Designing a minibinder against a bacterial PTS EIIB type-4 domain-containing protein

How can a small protein cover exposed hydrophobic side chains while accommodating the charges and backbone groups around them? That is the problem posed by this largely helical site on a bacterial PTS EIIB type-4 domain-containing protein. Burying nonpolar surface pays only if the shapes fit, and a polar group taken out of water needs a new partner.

Target sequence: MLNLFLTRVDNRLVHGQVLEGWVPRLGVRTIYVADEALYEDDFNRTILEAMGQGVIKIIVITPANLAKTITSEAAGKFAVLFRDIKSVVEAFQAGFALRELNLGNIHPKPGATRLTDSVYVDANDIAGLRLLLANGVRIEARALPTEPGVEVTGGLLEG

Starting binder, 64 residues: GGRRVIIDKLKNRRELVRAIELWHQILEVNDRVNLVTFRNGNVEATLRRDPDGTETFILIVHPQ

The two are predicted to dock like this:
């Protein structure tokens, strides 16, 4: 997508690293939040979208509908946020044209291995990342645009 | 005792960050806040939490 400037996994979705770090650096004017649980939560979805009014356009959508929706998008720079790797895989398998993926924040959880200070992955996460790598997706762990990224390769996922 | 919180009229990204952080805190530490009113754009929302743990969600979306 010509206007897609960031595809990011972040367990907190929209927060300061995105809004104050990535958004101004990249010139993004629209954030798509691709998360089924948030989409189904009418109260919190409406509040998040309303918080963006007058500041930055925020649109909550399901991973399954992401590809269709962004294909019909008018001009303008945009970013896509996912809560977790499972959601990225769901969108990818539904036709989302993913070439580069940023891993911003994936919090510690039982059975997870630390890839970086901000990114912890369990067996299911690793399987999803391997699927994306096998399909030519470039993956980088990087919380802020001002820090060096860590390329996520098959070798890194093995240990 | 509970607290009442108002989130109103967000003008810039810094205010948006603070509003999102506050909203997440209210959702995580919900025994300290018993009334939240949110107003921005055409949306008004209220979360009321009674002493017995009952939560009331009121959402009003005005036509633009």
């Amino acid at each position: 997508m010509l206007n897609l400037f960031l595809t990011r996994v972040d367990n907190r979705l929209v927060h300061g690293q995105v809004l104050e770090g990535w958004v101004p650096r990249l010139g993004v004017r629209t954030i798509y939040v691709a998360d089924e649980a948030l989409y189904e939560d009418d109260f919190n979805r409406t509040i998040l979208e309303a918080m963006g009014q007058g500041v930055i356009k925020i649109i909550v959508i399901t991973p399954a509908n992401l590809a269709k929706t962004i294909t019909s998008e008018a001009a303008g720079k945009f970013a896509v946020l996912f809560r977790d790797i499972k959601s990225v895989v769901e969108a990818f398998q539904a036709g989302f044209a993913l070439r580069e993926l940023n891993l911003g924040n994936i919090h510690p959880k039982p059975g997870a291995t630390r890839l970086t200070d901000s990114v912890y992955v369990d067996a299911n996460d690793i399987a999803g990342l391997r699927l994306l790598l096998a399909n030519g997706v470039r993956i980088e762990a990087r919380a802020l645009p001002t820090e060096p990224g860590v390329e996520v390769t098959g070798g890194l996922l093995e240990g | 005792g509970g607290r009442r919180v108002i989130i109103d009229k967000l003008k810039n990204r810094r205010e948006l960050v603070r509003a999102i952080e506050l909203w997440h805190q209210i959702l995580e530490v919900n025994d300290r806040v018993n009334l939240v009113t949110f107003r921005n754009g055409n949306v008004e929302a209220t979360l009321r939490r009674d002493p017995d743990g009952t939560e009331t969600f009121i959402l009003i979306v005005h036509p633009q």

Every structure and binding effect here comes from computation, not experiment. At the start, the binder's helix lies against target Leu19, Glu20 and Met51, while its strands cover target Phe43, Thr46, Ile47 and Ala50. Each trial replaces binder residues in the best design so far and is compared with that design.

1. What happens with phenylalanine in place of Leu16, a helix residue that rests against target Leu19, Met51 and Val55? Result: Predicted binding is weaker, and leucine stays. The variant cannot be placed reliably on the target, so its contacts are unknown. A rigid ring may fit this hydrophobic patch less well than a branched chain.

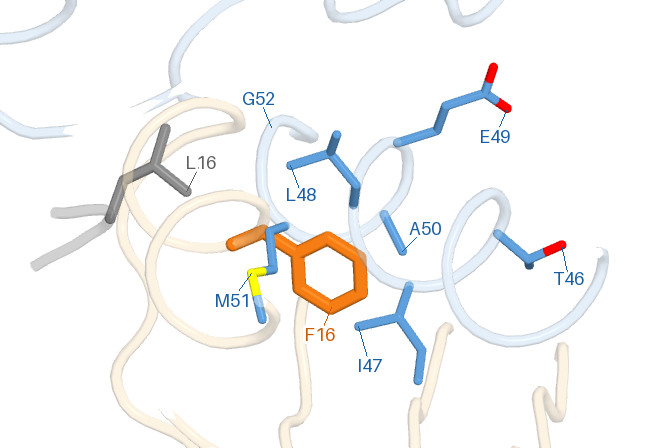
Phenylalanine (orange) in place of Leu16 (gray), overlaid on the earlier pose, with target residues including Ile47 and Met51 in blue. In every panel, a dashed line is a polar contact in that particular model; only those that persist from model to model count as bonds in the text.

2. Helix residue Arg13 hydrogen-bonds to the backbone of target Leu19 and touches Pro24 and Val55. Binder Ile20 meets target Val14 and Leu48, and strand residue Asn40 hydrogen-bonds to the backbone of target Ala50. What follows from leucine in place of both Arg13 and Asn40, with threonine in place of Ile20? Result: The variant ranks lower and is dropped. No dependable pose emerges. Leucine's side chain cannot hydrogen-bond and threonine offers less nonpolar surface, so any of the three could contribute.

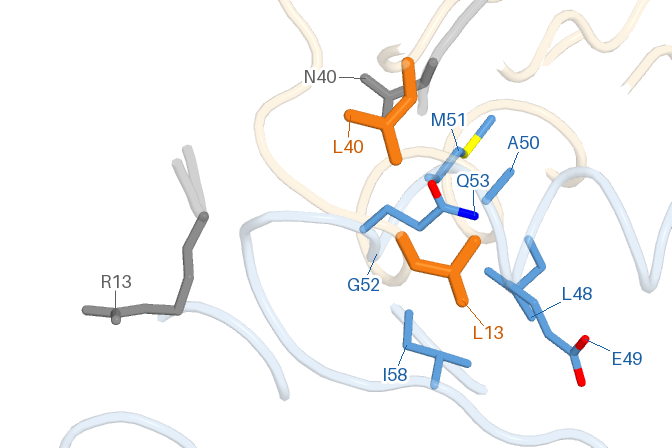
Leucine in place of Arg13 and Asn40, overlaid on the earlier pose, with target Ala50, Met51 and Gln53.

3. How does the binder fare with aspartate in place of Asn34, tyrosine in place of Phe38 and leucine in place of Asn40? Loop residue Asn34 has no steady partner. On the second strand, Phe38 touches target Ile47, Ala50 and Met51, and Asn40 bonds to target Ala50. Result: It is inferior by the score and is set aside. Its placement is uncertain, but a buried hydroxyl or a lost hydrogen bond could be responsible.

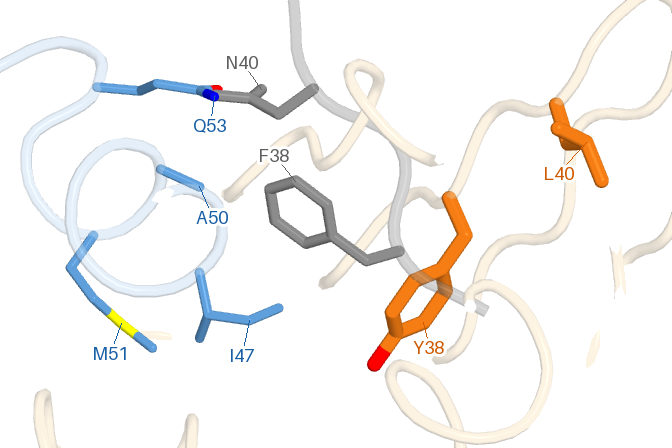
Tyrosine in place of Phe38 and leucine in place of Asn40, with target Ile47, Ala50, Met51 and Gln53.

4. Loop residue Lys11 only grazes target Gly54 and Val55. What does proline in place of Lys11 do? Result: It is predicted to impair binding, so lysine remains. The model finds no convincing arrangement. Such faint contacts explain little, though proline may restrict the loop leading into the helix.

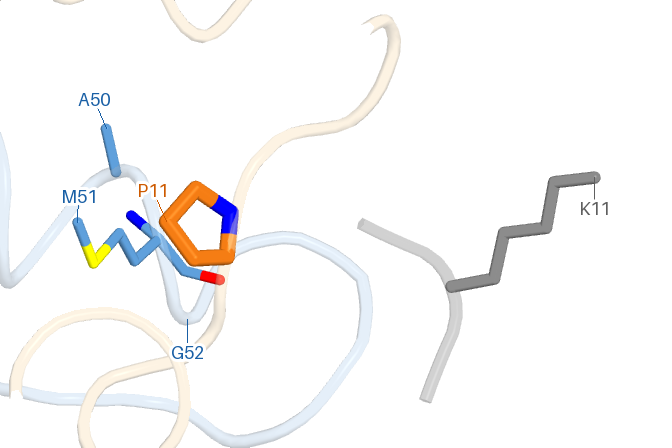
Proline in place of Lys11, overlaid on the earlier pose, with target Ala50, Met51 and Gly52.

5. What about lysine in place of Leu16, isoleucine in place of Phe57 and valine in place of Ile58? Leu16 meets target Leu19, Met51 and Val55. On the fourth strand, Phe57 lies against target Phe43, which Ile58 merely brushes. Result: The variant ranks about the same and is not adopted. In a shifted pose, Lys16 leaves target Leu19, keeps Val55 and hydrogen-bonds to the backbones of Met51 and Gln53. Ile57 still meets target Phe43, while Val58 has no steady contact. Gains and losses may cancel.

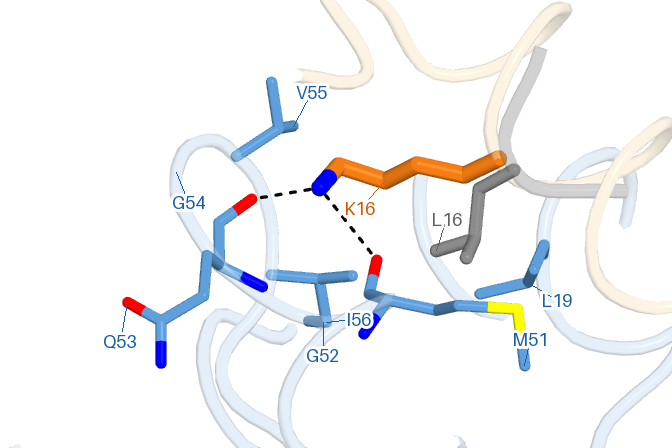
Lysine in place of Leu16, with target Leu19, Met51, Gln53 and Val55.

6. Along the helix, Arg13 bonds to target Leu19, Arg14 forms a salt bridge with target Glu20, and Ile20 touches target Val14 and Leu48. What comes of isoleucine in place of Arg13, tyrosine in place of Arg14 and leucine in place of Ile20? Result: Predicted binding is weaker, and the starting design stands. With no reliable pose, the loss of both arginines' polar interactions is only a plausible cause.

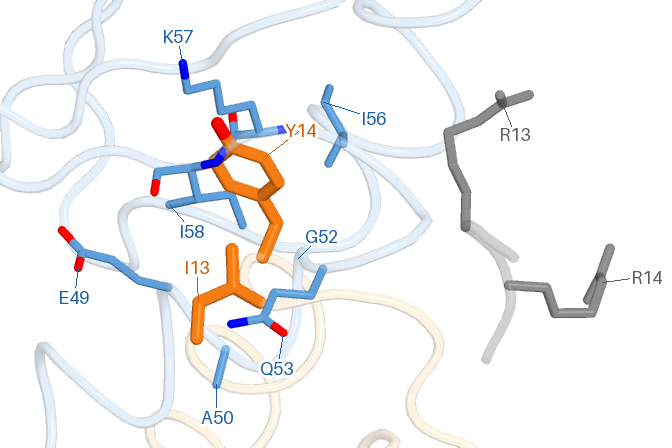
Isoleucine in place of Arg13 and tyrosine in place of Arg14, overlaid on the earlier pose, with target Glu49, Gln53 and Ile56.

7. What is the effect of asparagine in place of Arg14, tyrosine in place of Leu27 and histidine in place of Gln64? Arg14 pairs with target Glu20, helix residue Leu27 skims target Asn44, and terminal Gln64 has no steady partner. Result: The combination ranks lower and is discarded. Its contacts are unresolved, but neutral asparagine cannot keep the salt bridge, which may be part of the cost.

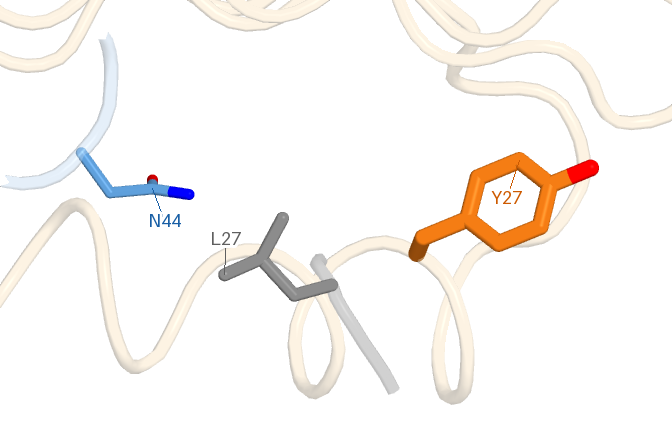
Tyrosine in place of Leu27, overlaid on the earlier pose, with target Asn44.

8. Loop residue Leu10 rests on target Met51, while Arg13 and Arg14 engage target Leu19 and Glu20. What happens with tyrosine in place of both Leu10 and Arg13, and aspartate in place of Arg14? Result: Predicted binding is far weaker, and nothing is kept. No trustworthy pose appears. Aspartate may repel target Glu20, and the rings may crowd the interface.

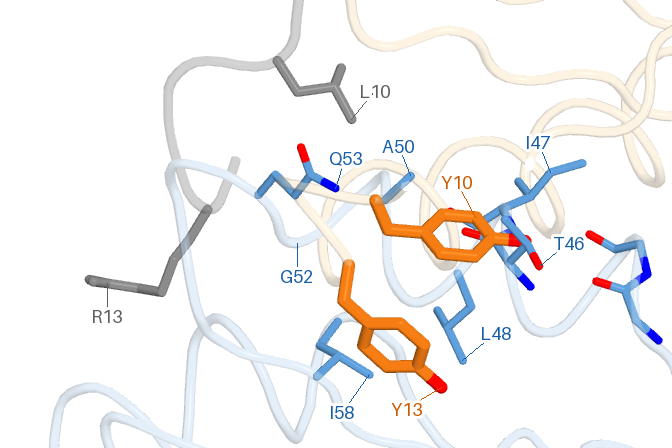
Tyrosine in place of Leu10 and Arg13, overlaid on the earlier pose, with target Phe43, Ile47 and Ala50.

9. What does isoleucine in place of Phe57, a strand contact for target Phe43, do alone? Result: The design ranks far higher and becomes the best design so far. Ile57 touches both target Phe43 and Ile47. The pose shifts, bringing binder Arg3 onto target Phe43 and binder Val5 onto both residues, although binder Arg13, Ala19 and Phe38 give up some packing. The smaller side chain may let the sheet settle more favorably. By inference, the accompanying replacements in trial 5 offset this benefit.

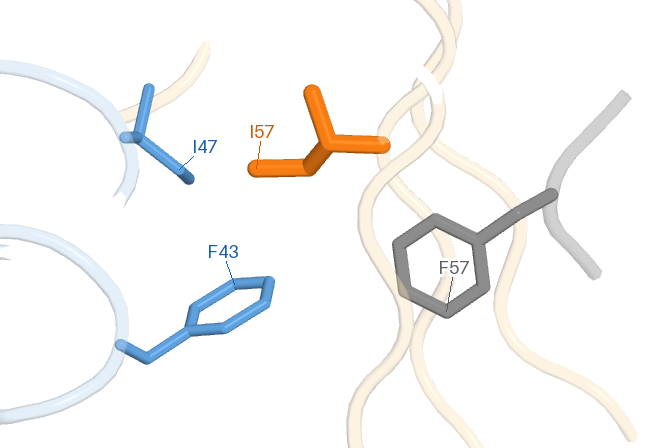
Isoleucine in place of Phe57, with the binders superposed beside target Phe43 and Ile47.

10. Leu16 now nestles among target Leu19, Met51, Gly52 and Val55. How does methionine in place of Leu16 compare? Result: It is predicted to impair binding greatly, so leucine stays. The binder's position becomes uncertain. Since methionine and phenylalanine are both hydrophobic, leucine's shape probably matters here.

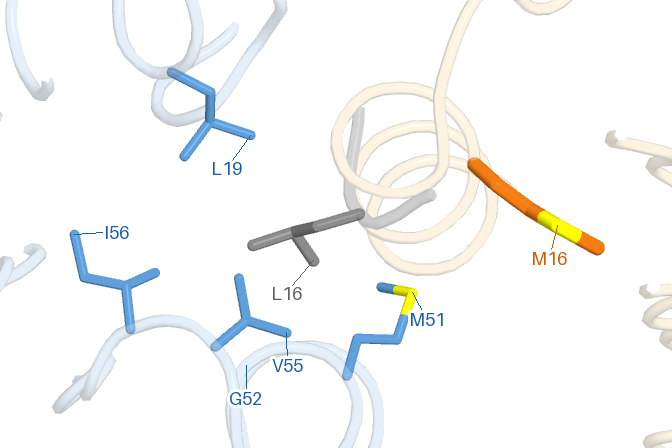
Methionine in place of Leu16, overlaid on the earlier pose, with target Leu19, Met51 and Val55.

11. Helix residue His24 leans on target Arg12 and hydrogen-bonds to the backbone of target Val14. What follows from aspartate in place of His24? Result: Predicted binding is stronger, and aspartate is carried forward. Asp24 makes no steady contact, while binder Arg13 regains target Val55. The contacts do not readily explain the gain, though longer-range attraction to target Arg12 is possible.

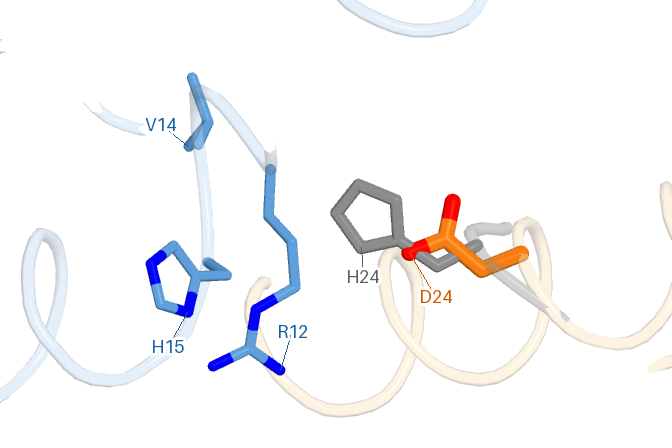
Aspartate in place of His24, with target Arg12, Val14 and His15.

12. What about leucine in place of Lys11, histidine in place of Asp24 and arginine in place of Glu55? Lys11 brushes target Val55, and neither Asp24 nor fourth-strand Glu55 has a steady partner. Result: The variant is far inferior by the score and is dropped. It cannot be positioned with confidence. Trial 4 casts suspicion on losing Lys11, but this combination does not isolate it.

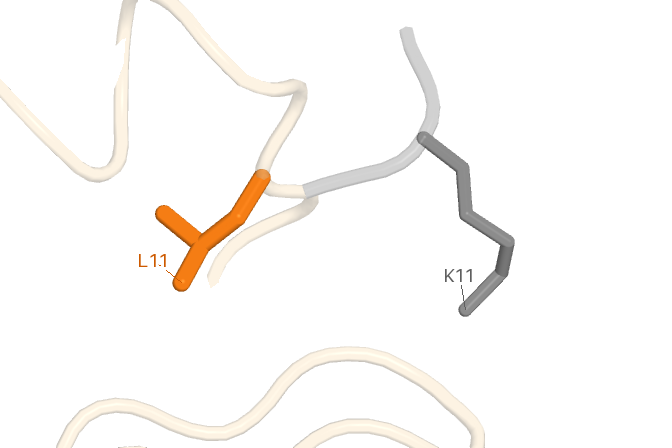
Leucine in place of Lys11, overlaid on the earlier pose, with no target residue near enough to draw.

13. On the first strand, Arg3 touches target Phe43, while Asp24 and Glu55 still lack steady contacts. What comes of phenylalanine in place of Arg3, histidine in place of Asp24 and arginine in place of Glu55? Result: The design ranks higher, and all three are kept. Phe3 covers target Asp42, Phe43 and Thr46, and Arg55 also reaches target Phe43. His24 rests on target Arg12 and hydrogen-bonds to its backbone and that of Val14. Broader burial around target Phe43 may help. The contrast with trial 12 comes from gaining Phe3, keeping Lys11, or both.

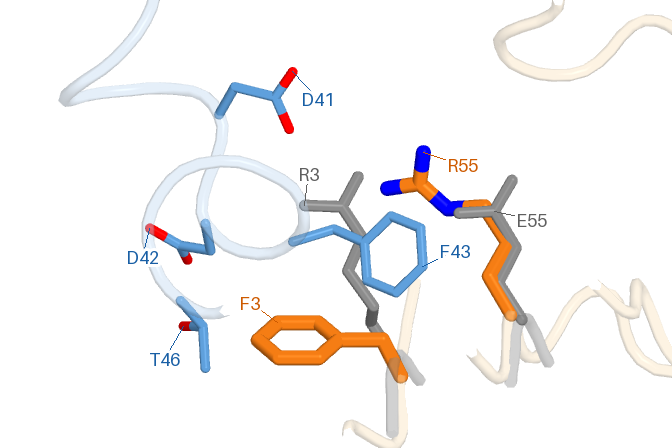
Phenylalanine in place of Arg3 and arginine in place of Glu55, with the binders superposed beside target Asp42, Phe43 and Thr46.

14. How does the binder fare with glutamine in place of Asn30 and phenylalanine in place of both Leu47 and Ile57? Loop residue Asn30 has no steady contact, third-strand Leu47 meets target Phe43, and Ile57 meets target Phe43 and Ile47. Result: It is superior by the score, and all three are carried forward. Gln30 grazes target Phe43 and Asn44, and the rings keep their predecessors' partners. An aromatic cluster may suit target Phe43, so the preferred size at binder position 57 could depend on its neighbors.

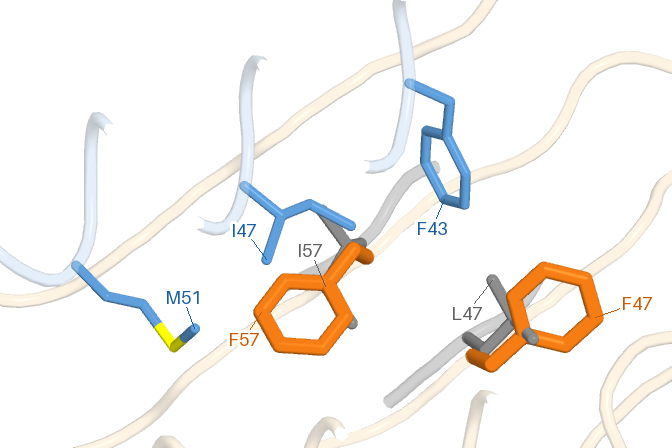
Phenylalanine in place of Leu47 and Ile57, with target Phe43, Ile47 and Met51.

15. Strand residue Arg4 skims target Phe43, Leu27 skims target Asn44, and Arg13 lies against target Leu19 and Pro24, bonding to the Leu19 backbone. What happens with valine in place of Arg4, serine in place of Arg13 and phenylalanine in place of Leu27? Result: Predicted binding is far weaker, and none is retained. Val4 has no steady contact, Phe27 skims target Asn44, and Ser13 only brushes target Val55. Serine's short reach is a likely, though not isolated, cause.

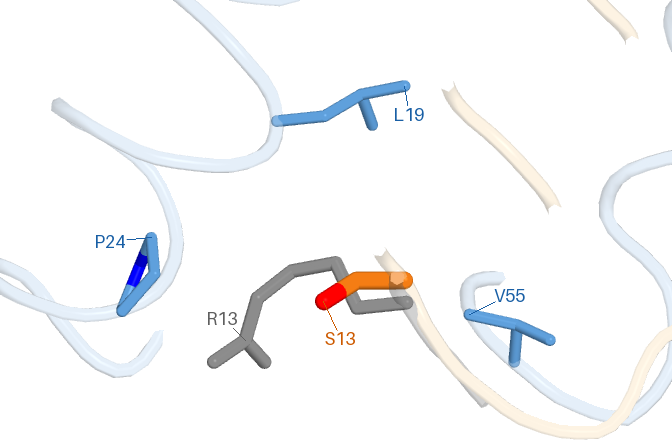
Serine in place of Arg13, with target Leu19, Pro24 and Val55.

16. What does asparagine in place of Phe47, whose ring rests on target Phe43, do? Result: Predicted binding is essentially unchanged, and phenylalanine stays. Asn47 scarcely reaches target Phe43, suggesting that neighboring binder residues cover it adequately.

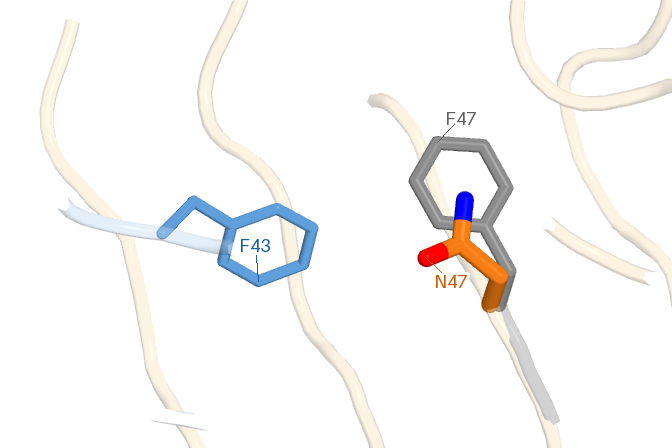
Asparagine in place of Phe47, with target Phe43.

17. What about asparagine in place of Arg4, which lightly touches target Phe43? Result: The variant ranks about level, so arginine remains. Asn4 makes the same glancing contact, and the charge here probably matters little.

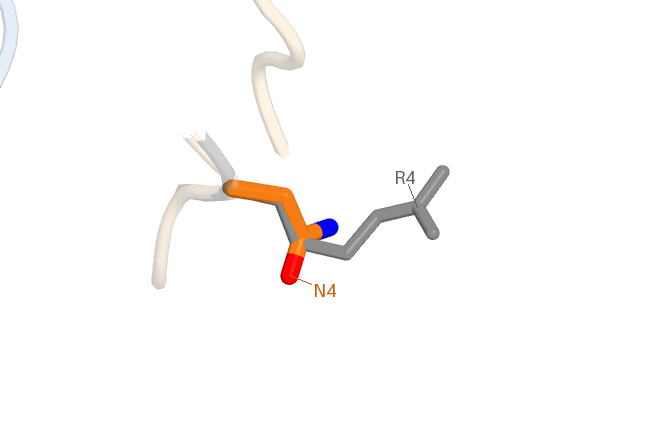
Asparagine in place of Arg4, with no target residue near enough to draw.

The best design overall comes from trial 14, with a confidently modelled interface and far stronger predicted binding than the start. It carries Phe3, Gln30, Phe47 and Arg55, while His24 and Phe57 are back as they began.

Final sequence: GGFRVIIDKLKNRRELVRAIELWHQILEVQDRVNLVTFRNGNVEATFRRDPDGTRTFILIVHPQ

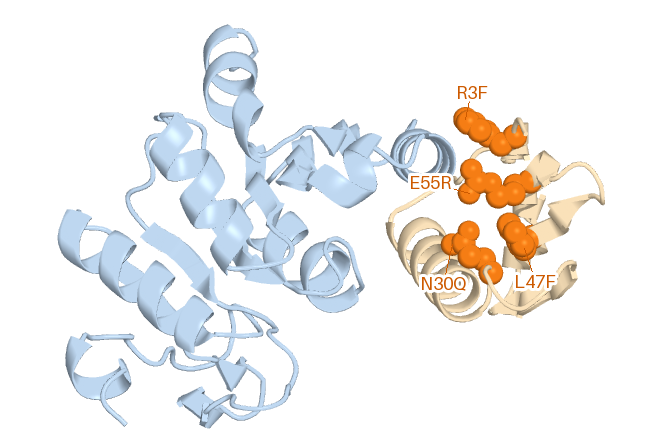
The final complex, with the target pale blue, the binder pale orange and side chains that differ from the start as orange spheres.

What does this target want from a binder? The predictions favor a sheet that covers target Phe43, Thr46 and Ile47 with nonpolar side chains, here Phe3, Val5 and Phe57, with Arg55 alongside. Binder position 57 takes isoleucine or phenylalanine, apparently depending on its surroundings, while positions 4 and 47 tolerate asparagine.

On the binder's helix, they favor leucine at 16 against target Leu19, Met51 and Val55, and probably a long hydrogen-bond donor at 13 to reach the target's Leu19 backbone. Binder Ile20 and Trp23 add packing around target Met51, and Glu21 pairs with target Arg12, though none is tested alone. Position 24 is less settled, since histidine makes backbone hydrogen bonds but aspartate ranks higher in the only direct comparison.

The predictions argue against phenylalanine or methionine at binder position 16 and proline at 11. Removing Arg13, Arg14 or Asn40, or putting leucine at 11, also looks risky, although that evidence comes entirely from combined replacements.